# Interface mutations in a minibinder against a GIY-YIG nuclease family protein

The target was a GIY-YIG nuclease family protein from Alphaproteobacteria.

Target sequence: MGTIVTWPGASGTSYRTELFPIGTQFNAVSGVYILCASTSPDRWTALYVGETQSLYDRLNANPGAHDGIVCASGCGATHIAVMRADGDALRLLVETDLRHSLNPPCNKQSVPAKTIADILG

Starting minibinder: NNEEEELKRLTKKLDEAFDKLKKAIESGEVSPEELERMIRELKKVFREQLEAVNRYPFLREGDVEQQ

All structures were computed, and each effect came from comparing predicted complexes rather than from measurement.

## The helical face

The L7Y+F46I mutant was predicted to diminish binding sharply relative to the starting design. Binder F46 had lain against target Y15, L90, L93, V94 and L120, and isoleucine reached only L93 and L120. Binder Y7 gained a hydrogen bond to the target D86 backbone, but this probably could not offset a poorly filled hydrophobic patch.

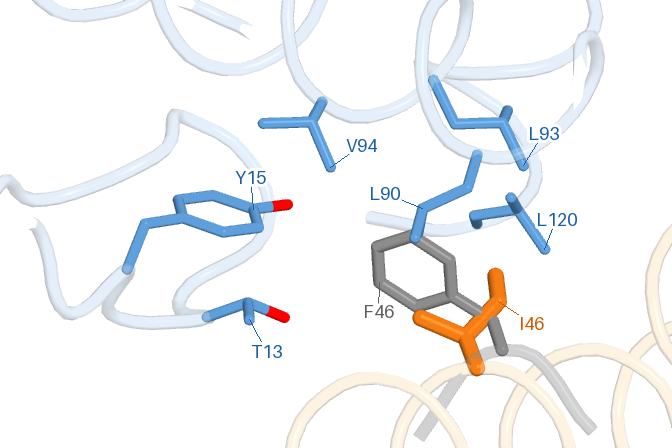
F46I beside target Y15, L90, L93, V94 and L120, with the old side chain gray, the new one orange and target residues blue. Dashes in these pictures mark polar contacts in a single prediction; the description keeps to bonds found in a majority of the models.

With L7I+L14H, predicted affinity increased, and this mutant became the parent sequence. In the binder's first helix, I7 settled against target R84 and D86, which leucine had only grazed, while H14 kept the contacts with target A89 and L90. Binder E4 also gained a salt bridge to target R84, and binder D15 a hydrogen bond to the target D88 backbone. The helix may have seated better, though neither mutation could be credited alone.

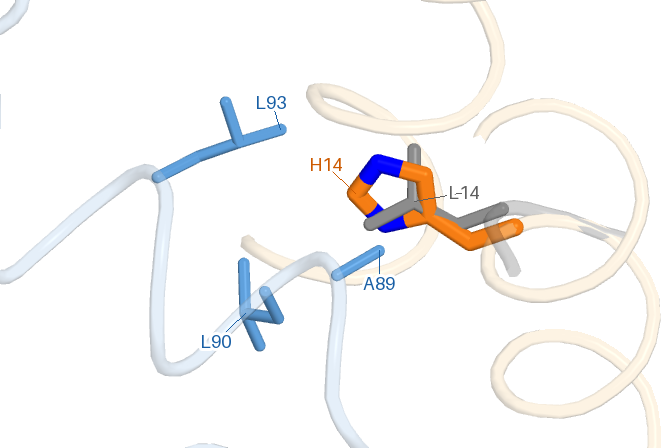
L14H beside target A89, L90 and L93.

D15E+P57I came out behind the parent sequence in the prediction. Binder E15 preserved the hydrogen bonds to the backbone of target D88 and A89 but lay close to the like charge of D88. In the binder's C-terminal loop, I57 made little contact, and neighboring Y56 lost its backbone hydrogen bond to target R84, perhaps because proline had helped shape the loop.

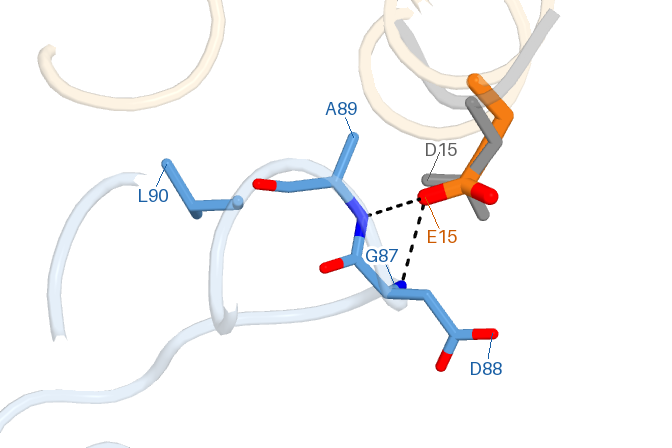
D15E beside target G87, D88, A89 and L90.

L50R+P57Y was expected to reduce affinity severely, and the model could not place the binder reliably. L50, in the binder's second helix, had rested on target Y15 and L90. A charge on that hydrophobic surface was a plausible cause, as was the loss of the loop proline.

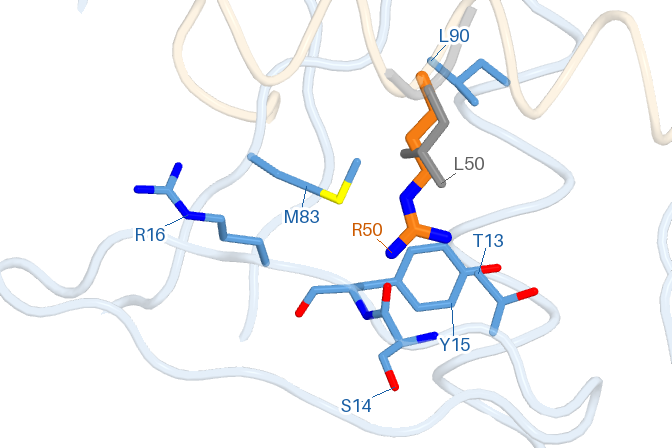
L50R, overlaid on the earlier pose, near target Y15, R16 and L90.

## The edges of the helical face

Predicted affinity decreased steeply with E4R+K43Y. Binder R4 gave up the salt bridge to target R84, as expected when an acid becomes a base, and binder Y43 failed to keep lysine's contact with target L120. Binder L21 and F46 also slipped off target I119 and L120, respectively, suggesting that both ends of the interface had loosened.

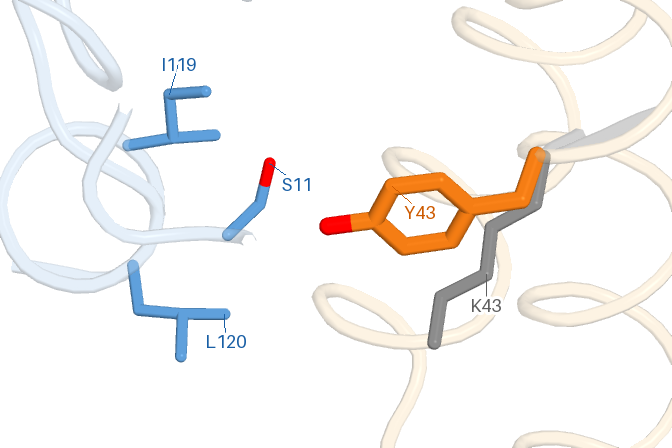
K43Y near target S11, I119 and L120.

E4R+F18L was likewise predicted to be very harmful. The salt bridge to target R84 disappeared again, and binder L18 touched target A89 and I116 but missed L93, which the phenyl ring had reached. With E4R present, the cost of the smaller side chain could not be separated.

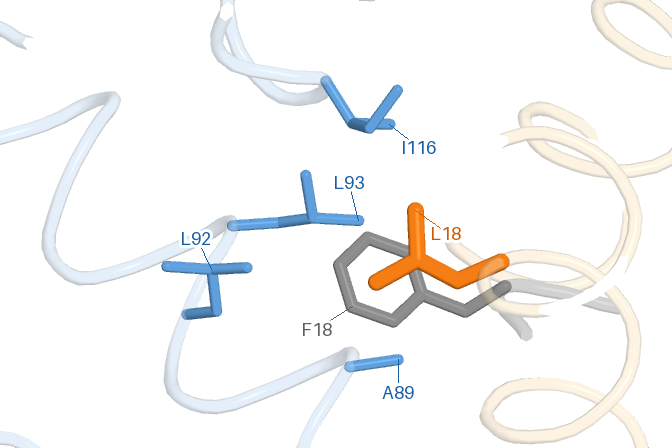
F18L beside target A89, L92, L93 and I116.

The E4Q+I25F mutant fell far behind in the prediction and yielded no dependable binding mode. Glutamine removed the charge that had paired binder E4 with target R84, while phenylalanine added bulk where binder I25 had only brushed target I116. All three mutants lacking E4 had fared badly, consistent with a useful salt bridge, although each carried a second mutation.

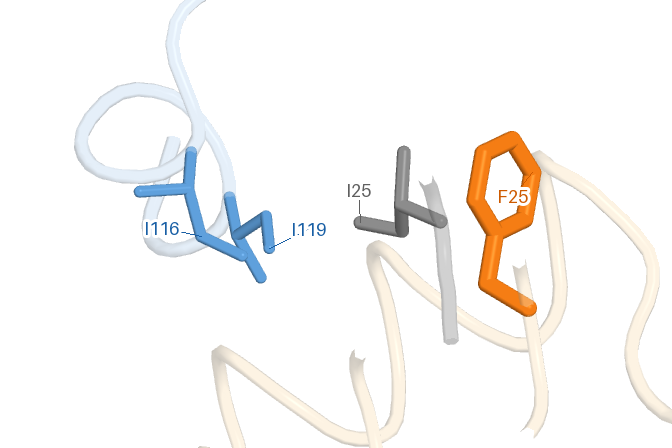
I25F, overlaid on the earlier pose, near target I116 and I119.

## The second helix, the loop and their surroundings

Q49H+F58K was predicted to boost binding and was carried forward as the new parent sequence. Binder H49 stayed against target L90 but lacked glutamine's hydrogen bond to the target D86 backbone. Binder K58 bonded to target N27 through its backbone, just as phenylalanine had, and binder F18 regained contact with target L92. These contacts did not clearly explain the gain, though lysine may have suited a loop position where the ring had no steady packing partner.

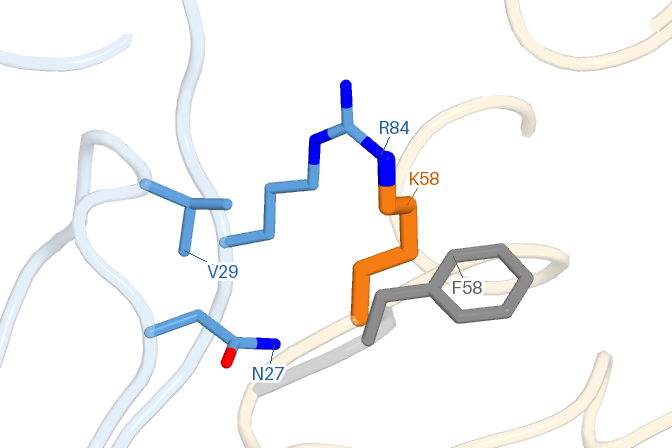
F58K near target N27, V29 and R84.

T11V+Q67V was expected to reduce affinity. Binder V11 touched target G87 as well as the D86 that threonine had contacted, while binder D15 lost its own contact with G87. The binder's terminal residue 67 stayed clear of the target in both forms. A small hydroxyl side chain may have been the better match for this polar target loop.

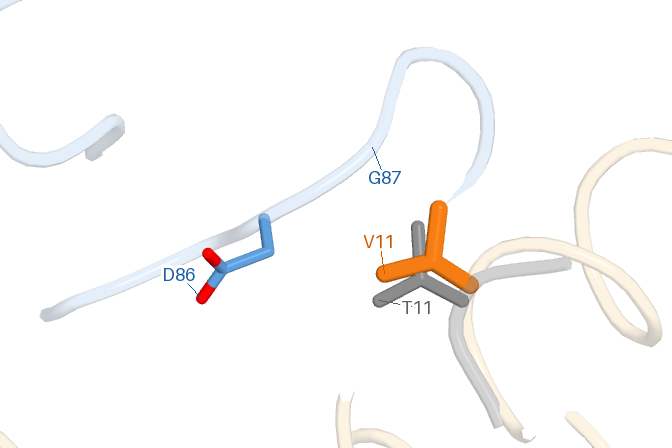
T11V beside target D86 and G87.

I39K+E65D was predicted to be harmless, with no real gain, and was not retained. Binder I39 had touched target I119 and lysine did not, while binder residue 65 had no lasting contact either way. That peripheral hydrophobic contact therefore appeared dispensable.

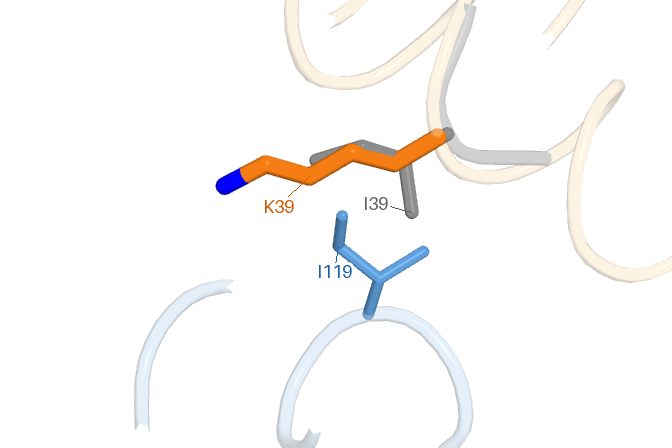
I39K near target I119.

T11D+F46L was predicted to diminish binding greatly, leaving no trustworthy model of the complex. Aspartate put a negative charge where binder T11 had met target D86, and leucine replaced the ring at binder position 46 that had spanned the hydrophobic patch. Repulsion, underpacking or both could have been responsible.

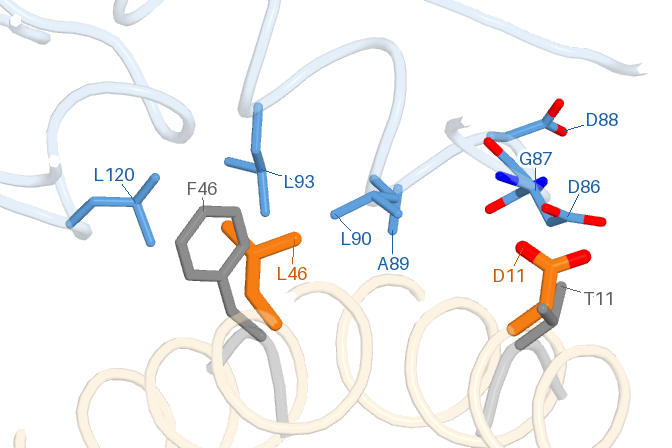
F46L and T11D, overlaid on the earlier pose, near target D86, L90, L93 and L120.

## The first helix and the loop

H14F+D15F came out far behind in the prediction. Binder F14 added target L93 to histidine's contacts with A89 and L90, but binder F15 made no steady contact. Aspartate had hydrogen-bonded to the backbone of target D88 and A89 at the start of a helix, where exposed amides favor a carboxylate. A phenyl ring could not serve that role, and the extra packing apparently did not compensate.

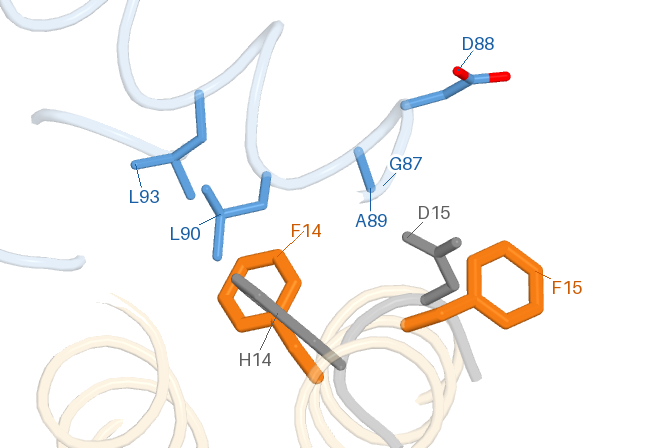
H14F and D15F beside target G87, D88, A89, L90 and L93.

For V53I+L59R, predicted affinity decreased. Binder L59 had nestled against target E18, V82, M83 and R84; arginine instead formed a salt bridge with target D86 and lay near the positive R84. Binder I53 only skimmed target R84 and L90, where valine had packed. The binder shifted, and its E4 and I7 lost their hold on the target, so the new ion pair seemed a poor exchange.

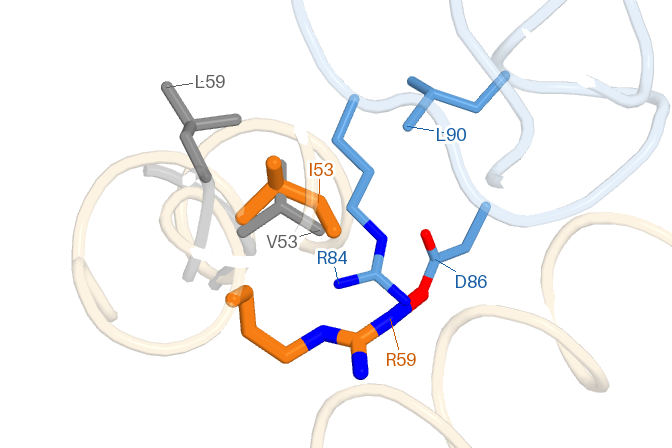
L59R and V53I, with the old binder overlaid on the new pose, near target R84, D86 and L90.

H14L+R60H was predicted to be strongly harmful. Binder L14 still touched target A89 and L90, but adjacent D15 lost its hydrogen bond to the target D88 backbone, a bond first seen when H14 and I7 were introduced. In the binder loop, the shorter H60 kept target F20 and gained M1, yet lost arginine's contact with T24 and its bond to the Q25 backbone. Either loss may have mattered.

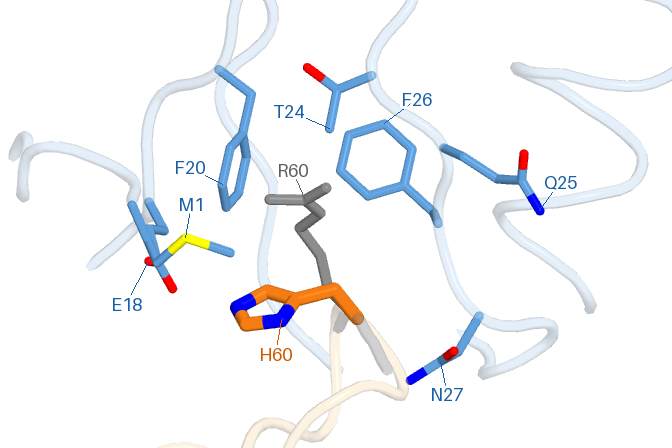
R60H near target M1, F20, T24, Q25 and N27.

The H14M+D15Y mutant was expected to reduce affinity drastically, and its placement on the target was uncertain. It replaced the binder histidine beside target A89 and L90 and again exchanged the backbone-binding aspartate for an aromatic ring, which probably fitted poorly at the start of the target helix.

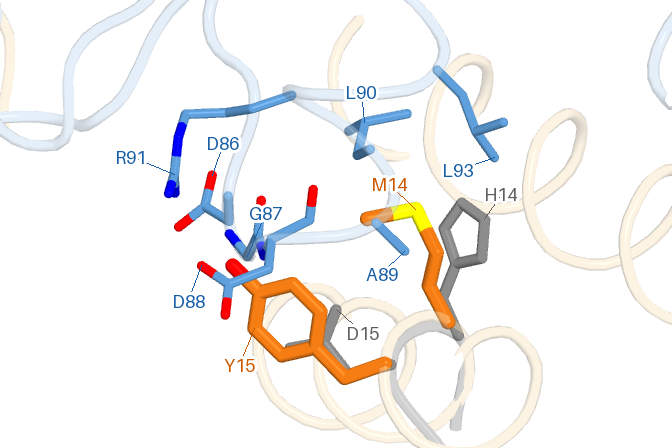
D15Y and H14M, overlaid on the earlier pose, near target G87, D88, A89 and L90.

## The hydrophobic patch and the R84 edge

L42I+Q66F left predicted affinity essentially unchanged, and the parent sequence was kept. Binder I42 leaned on target I119, which leucine had scarcely reached, while binder residue 66 remained out of contact. As at position 39, contact with target I119 seemed to count for little.

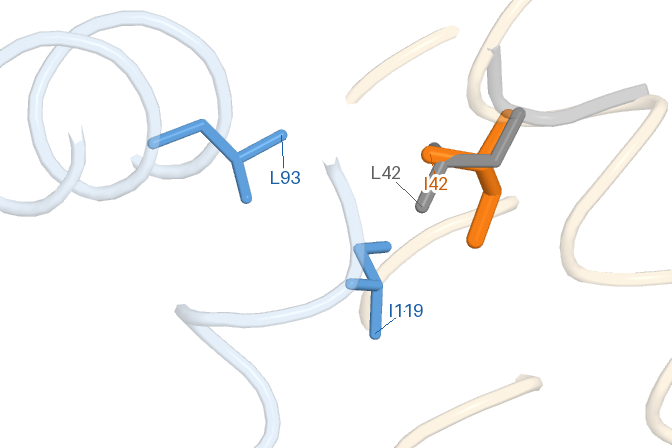
L42I near target L93 and I119.

With L42F+F46D, predicted affinity decreased sharply and no convincing complex emerged. Binder position 42 gained bulk near target I119, and a carboxylate took the place of the ring that had covered target Y15, L90, L93, V94 and L120. Burying a charge there would be costly, making F46D the likelier cause.

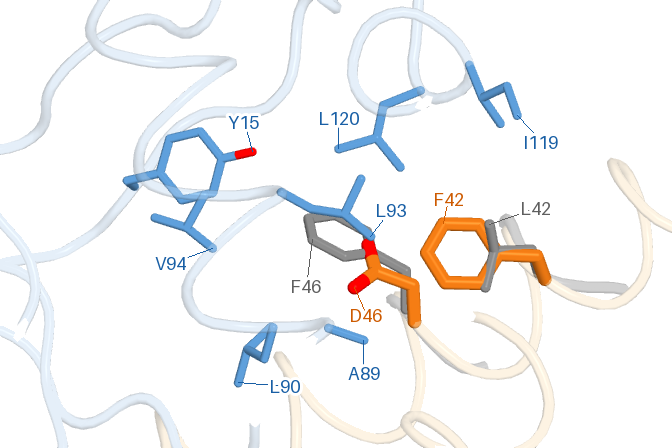
F46D and L42F, overlaid on the earlier pose, near target Y15, L90, L93, V94, I119 and L120.

I7K+P57E came out behind in the prediction. Binder K7 abandoned isoleucine's contacts with target R84 and D86, and binder E57, like proline, hardly touched the target. The binder shifted and lost the salt bridge from its E4. Repulsion between lysine and target R84, or a more flexible loop, could have contributed.

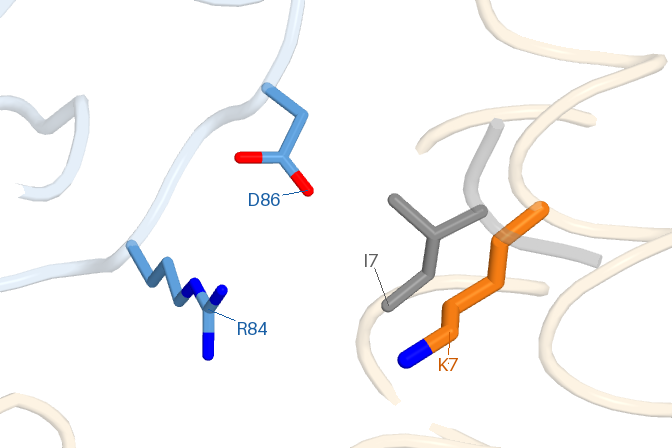
I7K near target R84 and D86.

## What the target favored

The best design carried L7I+L14H+Q49H+F58K. It came out far ahead of the starting design in the prediction, with a confidently modelled interface.

Final minibinder: NNEEEEIKRLTKKHDEAFDKLKKAIESGEVSPEELERMIRELKKVFREHLEAVNRYPKLREGDVEQQ

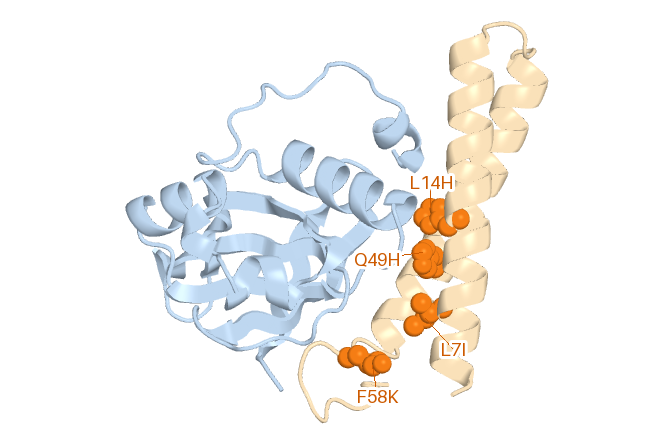
The final complex, with the target pale blue, the binder pale orange and side chains that differ from the start as orange spheres.

Because mutations came in pairs, the preferences of single positions remained inferences. The predictions favored a hydrophobic center, with binder F46 covering target Y15, L90, L93, V94 and L120, flanked by aromatic F18 and aliphatic L50. Around target R84 and D86, they favored an acidic E4, a branched I7 and the small T11 and V53. At the start of the target helix, they favored a short carboxylate, D15, for the backbone of D88 and A89, with binder H14 and H49 against target L90.

In the binder loop, the predictions favored proline at 57, a hydrophobic L59 against target V82 and M83, and a long R60 reaching target T24 and Q25. Lysine suited position 58, and the loop's backbone bonded to target N27. Binder positions 39, 42, 65 and 66 tolerated some change without predicted benefit. The changes to avoid, according to the predictions, were shrinking F46 or F18, placing charge on the hydrophobic patch, removing the acid at 4, putting a ring at 15, and bringing positive side chains close to target R84.